Mutating a minibinder against a Haloferacaceae metal-binding protein

Target, a metal-binding protein from Haloferacaceae (possibly one domain of it): MKKNELVHYHALLKQVSTDFVERGIVTREEFAEYEELGISPVALRASRDQHEEAVLLLSEILSVAAGREAEERASEEPTAGESPSTDEHALTTW

Starting binder: SEETKLLAMLAMLIKELKAKIKKDKAKAAAGGGEEEEEEDDDDDVDDDELGRSLKKRMKDVNIAKRKGGSLMAEVMILSNMLAQ

This is the structural model for those sequences.
Amino acid sequence: MKKNELVHYHALLKQVSTDFVERGIVTREEFAEYEELGISPVALRASRDQHEEAVLLLSEILSVAAGREAEERASEEPTAGESPSTDEHALTTW
Amino acid sequence: SEETKLLAMLAMLIKELKAKIKKDKAKAAAGGGEEEEEEDDDDDVDDDELGRSLKKRMKDVNIAKRKGGSLMAEVMILSNMLAQ
């Protein structure tokens, strides 16, 4: 993946991280390892490999957080009505 | 429930990005020198052009966030970037 692409992904993921903090999905402390890299998306002089490392760290944090939040919200939404299949009680067919 | 679906989609798209980067990283390590066109990128795009394109991208992201909300905008833009 080229540096130009990695910089664009880095910037988008930073936007996602800001949004998740505002929504309470993640805490700022969960980004400590990312922040120690010292690389922002606008650090255009940073190397391709540095942006790649930043994108990998953000991807890990944000994908886990997004999946966790979606699972928690799904388990707390009784009005949806349909259980996501495969509980021990359910007949396998409806 | 719309936000729950958007969060699940976002998790999936971010995992896809991570997997794509890891695949490219493993290929580069294994290939070692399988470069046929690896030199055109950094020489073609200087810092000013990269900065300009990035600024435009982020402006478009902000516009999309105002129209459809942040989660929808992030899902749509990330999906579009990965499809290229």
């Amino acid at each position: 993946m080229k540096k130009n692409e990695l910089v664009h992904y880095h910037a988008l993921l930073k936007q996602v991280s800001t949004d998740f903090v505002e929504r309470g999905i993640v805490t700022r402390e969960e980004f400590a390892e990312y922040e120690e890299l010292g690389i922002s998306p606008v650090a255009l002089r940073a190397s391709r490999d540095q942006h790649e490392e930043a994108v990998l760290l953000l991807s890990e944090i944000l994908s886990v957080a997004a999946g966790r939040e979606a699972e928690e919200r799904a388990s707390e939404e009784p009005t949806a009505g349909e259980s996501p299949s495969t509980d021990e009680h359910a007949l396998t067919t409806w | 429930s719309e936000e729950t679906k958007l969060l699940a989609m976002l998790a999936m798209l971010i995992k896809e990005l991570k997997a794509k980067i890891k695949k490219d990283k493993a290929k580069a390590a294994a290939g070692g020198g399988e470069e046929e066109e690896e030199e055109d990128d950094d020489d073609d795009v200087d810092d000013d052009e990269l900065g300009r394109s990035l600024k435009k991208r982020m402006k478009d992201v902000n516009i999309a966030k105002r129209k459809g909300g942040s989660l929808m905008a992030e899902v749509m833009i990330l999906s579009n970037m990965l499809a290229q």

All structures and binding effects here are model predictions, and experiments might show otherwise.

Round 1. The binder takes two mutations, lysine 20 to methionine and isoleucine 21 to tryptophan. Lys20 rests against target Met1, and Ile21 sits among target Met1, Leu6, Glu52, Val55 and Leu56. Computed binding goes down, so the starting sequence remains the working design. Met20 only grazes the target. Trp21 hydrogen-bonds to target Glu52 and keeps Leu56 but loses the other hydrophobic neighbors, which suggests a poor fit for the large ring.

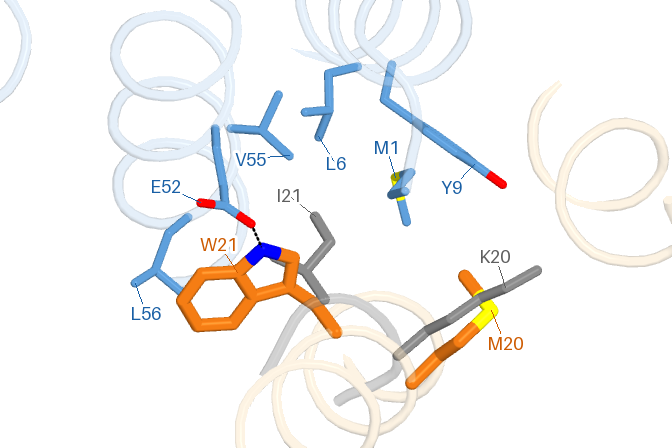
Isoleucine 21 to tryptophan and lysine 20 to methionine near target Met1, Leu6, Glu52, Val55 and Leu56, with old side chains gray, new ones orange and target residues blue. Each close-up shows one of several predicted models, with close polar atoms joined by dashes; only those that persist from model to model count as bonds in the text.

Round 2. The mutations are lysine 25 to arginine and glutamate 74 to tyrosine. Lys25 hardly reaches target Glu52 and Leu56, while Glu74 touches target Val16 and lies near the like-charged Asp19. The pair is predicted to boost binding, and both enter the working design. Arg25 packs against its two neighbors and forms a salt bridge with Glu52. Tyr74 covers target Gln15, Val16 and Asp19, hydrogen-bonding to the last. Either the new ion pair or the relief of repulsion could be responsible.

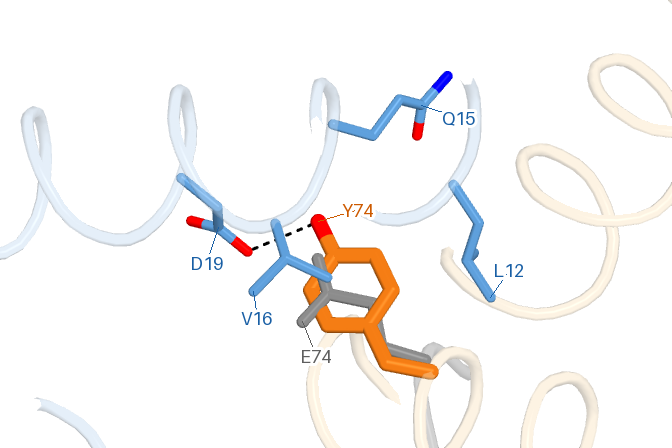
Glutamate 74 to tyrosine, beside target Gln15, Val16 and Asp19.

Round 3. This round changes lysine 18 to isoleucine, leucine 50 to arginine and arginine 57 to histidine. Lys18 lies on target Ser59 and pairs with Glu60, Leu50 touches target Asn4, Val7 and Leu44, and Arg57 hydrogen-bonds to target His8. Computed binding goes up, and all three are carried forward. Ile18 still packs on Ser59 and Glu60, while binder Lys22 takes over the salt bridge. His57 lies against His8 and bonds to its backbone. Arg50 contacts target Leu44 and the like-charged Lys3, so the gain may come more from the other two mutations.

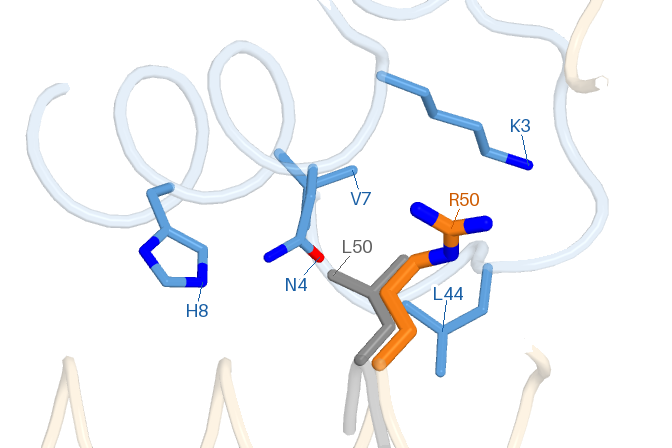
Leucine 50 to arginine, near target Lys3, Asn4, Val7 and Leu44.

Round 4. Aspartate 24 to lysine, valine 45 to leucine and asparagine 62 to glutamate are tried together. Asp24 and Val45 just brush target Met1 and Asn4, respectively, and Asn62 hydrogen-bonds to target Gln15. Computed binding holds about level, and the working design stays. Lys24 and Leu45 now pack against their neighbors, but Glu62 loses the hydrogen bond, so small gains and losses may cancel.

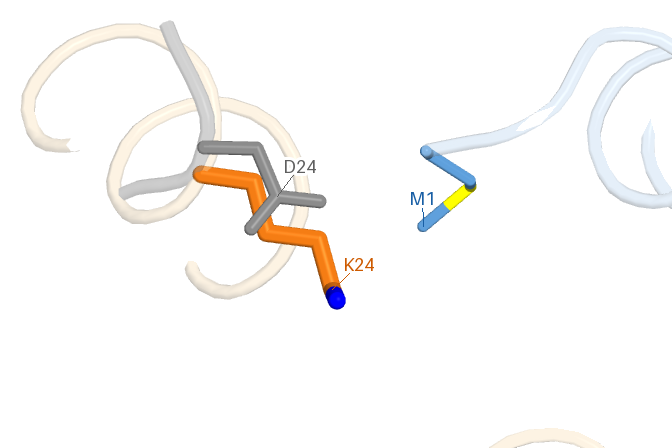
Aspartate 24 to lysine, next to target Met1.

Round 5. The mutations are leucine 10 to valine, arginine 25 to tyrosine and leucine 54 to serine. Leu10 touches target Phe20, Arg25 pairs with target Glu52, and Leu54 sits on target Val7 and Val42. The set is predicted to diminish binding sharply and is dropped. Val10 and Tyr25 scarcely reach the target, and Ser54 has no stable contact. Losing two hydrophobic contacts and a salt bridge probably adds up.

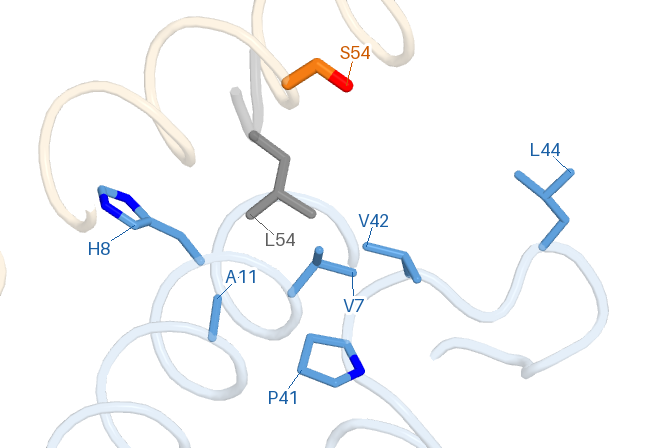
Leucine 54 to serine, near target Val7 and Val42.

Round 6. Next come isoleucine 14 to leucine, arginine 50 to leucine and lysine 59 to arginine. Ile14 packs against target Leu13, Ser59, Leu62 and Ser63, Arg50 touches target Lys3 and Leu44, and Lys59 has no steady partner. Computed binding is essentially unchanged, and nothing is kept. Leu14 loses Leu13 but holds the rest, Leu50 recovers target Asn4 and Val7, and Arg59 stays clear of the target. Leucine appears tolerable at both contact positions.

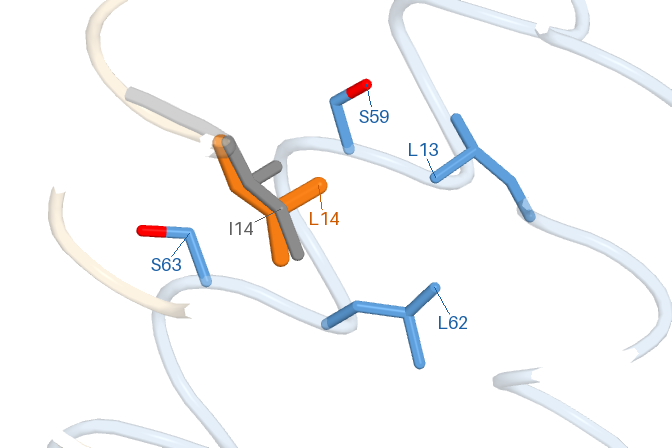
Isoleucine 14 to leucine, among target Leu13, Ser59, Leu62 and Ser63.

Round 7. The first helix receives glutamate 3 to phenylalanine, leucine 17 to tyrosine and isoleucine 18 to methionine. Glu3 forms salt bridges with target Arg23 and Arg73, Leu17 touches target Tyr9, and Ile18 lies on target Ser59 and Glu60. Computed binding goes down steeply, and the set is discarded. The model cannot place this binder reliably, so its new contacts are unknown. Loss of the salt bridges or crowding at position 17 could contribute.

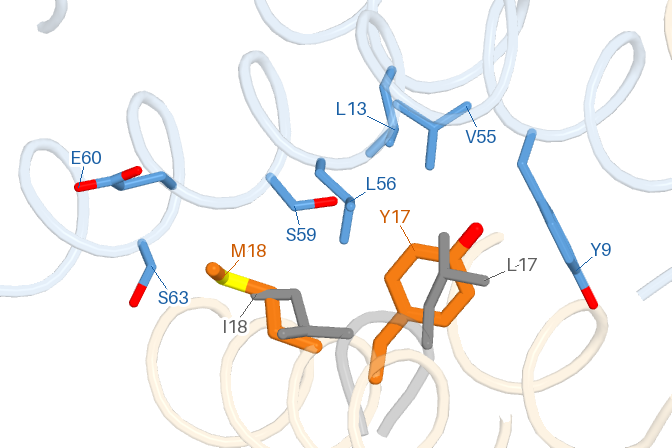
Leucine 17 to tyrosine and isoleucine 18 to methionine, with target Tyr9, Leu13, Ser59 and Glu60.

Round 8. The mutations are aspartate 40 to glycine, arginine 50 to glycine and lysine 65 to leucine. Asp40 skims target Arg48, Arg50 touches target Lys3 and Leu44, and Lys65 hydrogen-bonds to target Gln15. Together they are predicted to diminish binding greatly, so none is kept. All three new residues make little or no contact. Leucine cannot supply the hydrogen bond, and glycine at 50 may loosen the second helix as well as removing packing.

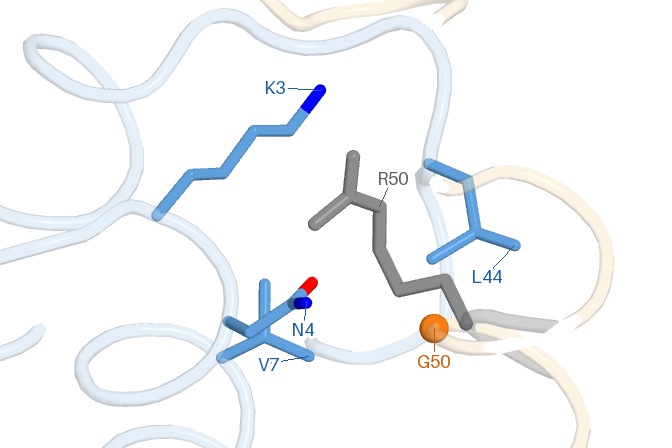
Arginine 50 to glycine, near target Lys3, Asn4 and Leu44.

Round 9. Lysine 5 to methionine accompanies histidine 57 to tryptophan and tyrosine 74 to leucine. Lys5 has no regular contact, His57 bonds to the backbone of target His8, and Tyr74 spans target Gln15, Val16 and Asp19. Computed binding goes down, leaving the working design as it is. Met5 stays off the target, Trp57 packs on target His8 and Leu12, and Leu74 on Leu12 and Val16. The new hydrophobic contact apparently does not repay the hydrogen bonds lost to His8 and Asp19.

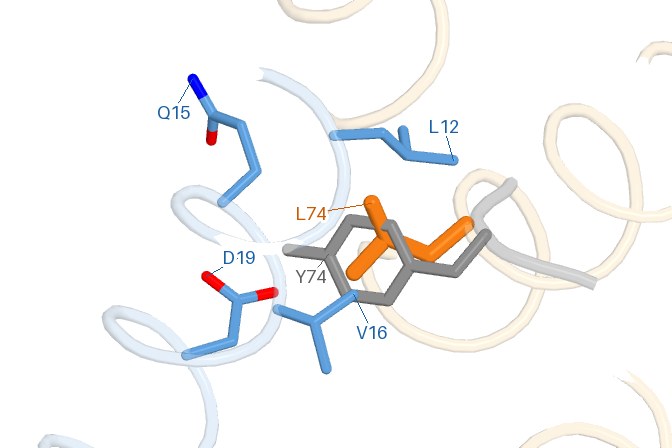
Tyrosine 74 to leucine, beside target Leu12, Val16 and Asp19.

Round 10. This round combines aspartate 43 to glutamine, arginine 50 to aspartate and asparagine 62 to leucine. Asp43 hydrogen-bonds to the backbone of target Asn4, Arg50 touches target Lys3 and Leu44, and Asn62 bonds to target Gln15. Computed binding goes down a long way, and the mutations are set aside. Gln43 packs on Lys3, Leu62 grazes Gln15, and Asp50 finds no partner despite a charge opposite to that of Lys3. Binder Ser53 and His57 also lose hydrogen bonds, suggesting that this whole polar network loosens.

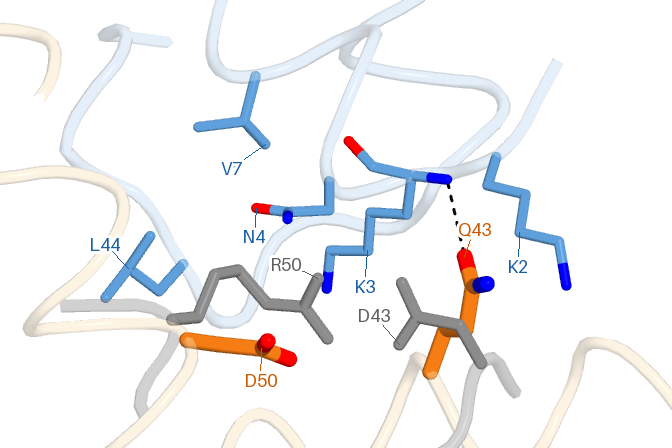
Aspartate 43 to glutamine and arginine 50 to aspartate, near target Lys3, Asn4 and Leu44.

Round 11. Isoleucine 14 to leucine is paired with aspartate 46 to threonine. Ile14 sits among target Leu13, Ser59, Leu62 and Ser63, while Asp46 is a loop residue with no steady contact. Computed binding barely moves, and the working design stands. Thr46 remains uninvolved. Leu14 again gives up Leu13, perhaps offset by a new backbone hydrogen bond from binder Ala11 to target Ser63.

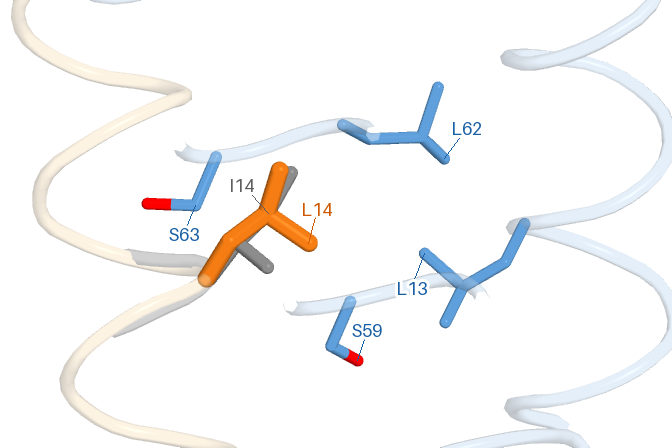
Isoleucine 14 to leucine, with target Leu13, Ser59, Leu62 and Ser63.

Round 12. The mutations are isoleucine 18 to proline, arginine 25 to lysine and arginine 50 to leucine. Ile18 touches target Ser59 and Glu60, Arg25 lies on target Glu52 and Leu56, and Arg50 on target Lys3 and Leu44. The combination is predicted to diminish binding and is not adopted. Pro18 shifts to Leu56 and Ser59, Lys25 keeps the Glu52 salt bridge without the packing, and Leu50 sits as in round 6. Since leucine was tolerated there, the likelier causes are proline straining the helix and the reduced contact at 25.

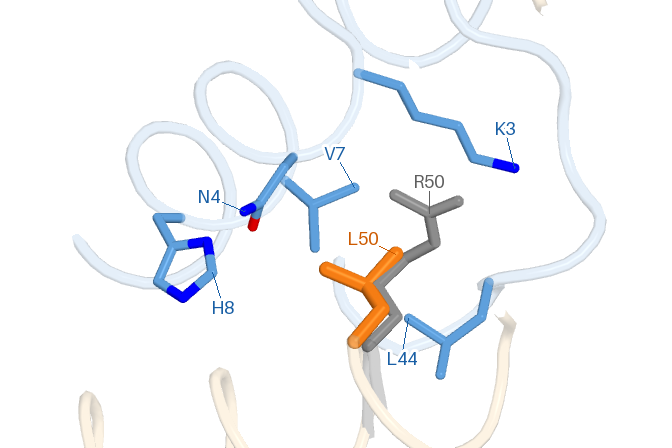
Arginine 50 to leucine, near target Lys3, Asn4, Val7 and Leu44.

Round 13. Isoleucine 14 to leucine now comes with aspartate 41 to tryptophan and leucine 82 to methionine. Ile14 occupies its site by target Leu13 and Leu62, Asp41 touches target Ser47, and Leu82 touches target Tyr9. Computed binding goes down, and none is retained. Leu14 packs as before, Trp41 has no lasting contact, and Met82 keeps Tyr9 while adding a backbone hydrogen bond to it. Earlier rounds point away from Leu14, but the contacts do not clearly explain the drop.

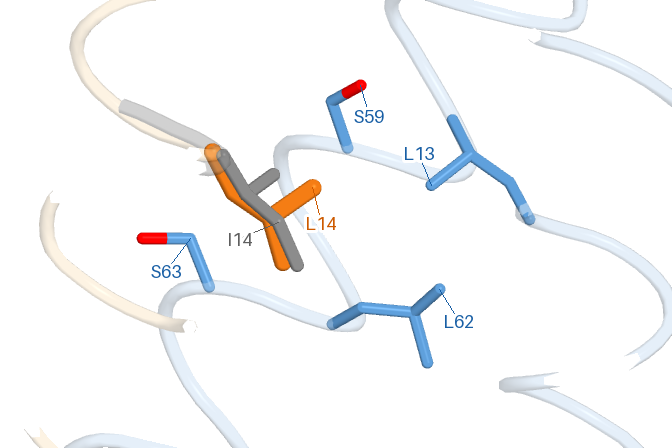
Isoleucine 14 to leucine, facing target Leu13, Ser59, Leu62 and Ser63.

Round 14. The pair here is isoleucine 14 to leucine and aspartate 41 to alanine. Ile14 contacts target Leu13, Ser59, Leu62 and Ser63, and Asp41 contacts target Ser47. Computed binding stays about the same, so the working design is unchanged. Leu14 again loses only Leu13, and Ala41 brushes target Lys2 and Lys3. The Ser47 contact seems dispensable, so its loss alone is unlikely to explain round 13.

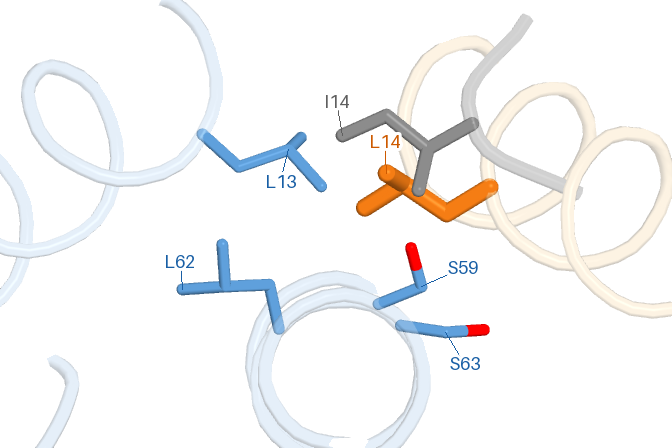
Isoleucine 14 to leucine, shown against target Leu13, Ser59, Leu62 and Ser63.

Round 15. The mutations are arginine 50 to leucine and tyrosine 74 to arginine. Arg50 touches target Lys3 and Leu44, and Tyr74 covers target Gln15, Val16 and Asp19. They are predicted to diminish binding severely and are dropped. Leu50 makes its familiar contacts, while Arg74 touches Val16, hydrogen-bonds to Gln15 and forms a salt bridge with Asp19. Given round 6, Arg74 is the likelier cause, and an ion pair seems a poor substitute for the ring's broad packing.

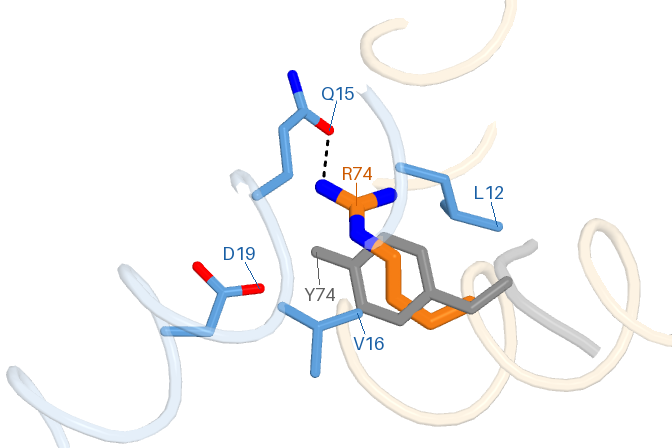
Tyrosine 74 to arginine, beside target Gln15, Val16 and Asp19.

Round 16. Leucine 54 to arginine is tried with tyrosine 74 to threonine. Leu54 rests on target Val7 and Val42, and Tyr74 on target Gln15, Val16 and Asp19. Computed binding goes down sharply, and neither is kept. Arg54 leaves the valines for target Leu44, and Thr74 reaches only target Leu12 and Val16. A charge probably suits the valine patch poorly, and threonine looks too short to bond to Asp19.

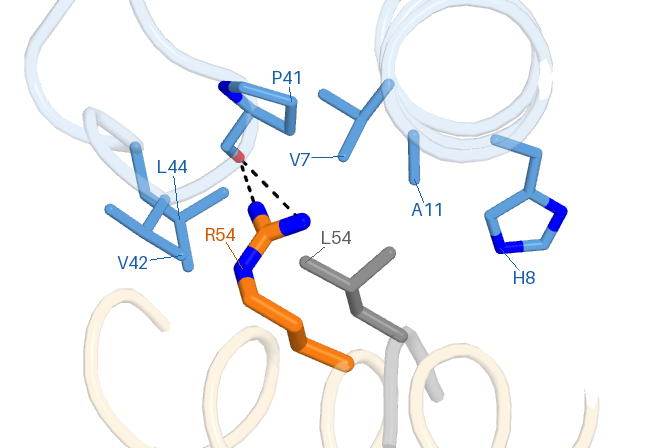
Leucine 54 to arginine, near target Val7, Val42 and Leu44.

Round 17. This round makes leucine 7 to threonine, aspartate 47 to lysine and arginine 50 to serine. Leu7 packs against target Phe20, Glu69, Ala70 and Arg73, Asp47 skims target Leu44 and Arg45, and Arg50 touches target Lys3 and Leu44. The set is predicted to diminish binding heavily and is left behind. Thr7 gains target Ala66 but loses Phe20 and Arg73, Lys47 has no steady contact, and Ser50 trades its packing for a hydrogen bond to target Asn4. The shorter side chains likely leave hydrophobic surface uncovered.

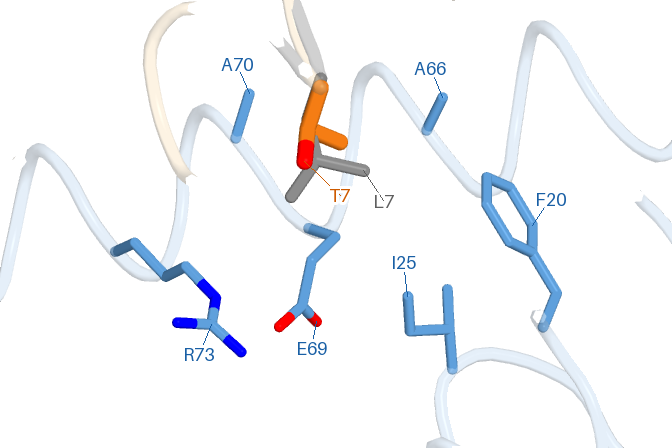
Leucine 7 to threonine, among target Phe20, Ala66, Glu69, Ala70 and Arg73.

Round 18. The mutations are glutamate 3 to tyrosine, leucine 7 to phenylalanine and tyrosine 74 to asparagine. Glu3 pairs with target Arg23 and Arg73, Leu7 sits by target Phe20 and Ala70, and Tyr74 spans target Gln15, Val16 and Asp19. Computed binding goes down steeply, and the working design stays. Tyr3 merely packs on Arg73, and Asn74 touches only Val16. Phe7 keeps the leucine's contacts and adds target Ile25, so the lost salt bridges and tyrosine contacts are the more evident explanation.

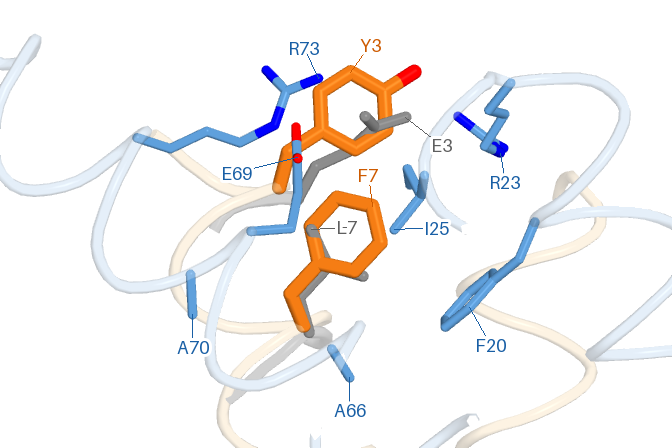
Leucine 7 to phenylalanine and glutamate 3 to tyrosine, near target Phe20, Arg23, Ile25 and Arg73.

The best design by predicted binding is the one from round 3, which carries Ile18, Arg25, Arg50, His57 and Tyr74 and has a confidently modelled interface.

Final binder: SEETKLLAMLAMLIKELIAKIKKDRAKAAAGGGEEEEEEDDDDDVDDDERGRSLKKHMKDVNIAKRKGGSLMAYVMILSNMLAQ

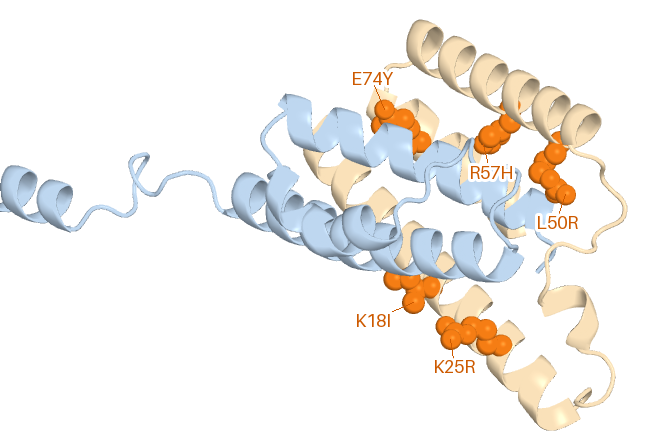
The whole final complex, with the target pale blue, the binder pale orange and the side chains that differ from the start as orange spheres.

The predictions favor a binder that grips this target with three helices, though mutations always came in groups and single-position preferences are inferences. On the first helix, they favor an acid at 3 for target Arg23 and Arg73, leucines at 7 and 10 against target Phe20, and isoleucine or leucine at 14. Isoleucines at 18 and 21 continue this face, and arginine at 25 both packs and pairs with target Glu52.

On the second helix, the favored residues are arginine or leucine at 50 to reach target Leu44, leucine at 54 for target Val7 and Val42, and histidine at 57 for target His8. Polar side chains at 62 and 65 bond to target Gln15. On the third, tyrosine at 74 does best, probably because it combines broad packing with a hydrogen bond to target Asp19. Binder Ile77, Leu78, Met81 and Leu82 cover target Tyr9 and Leu12 between them.

The predictions argue against replacing Tyr74, even to gain a salt bridge, and against aromatic residues at 3, short side chains at 50, and polar or charged ones at 7 or 54. Proline at 18 and tryptophan at 21 or 57 also appear only in designs with weaker computed binding.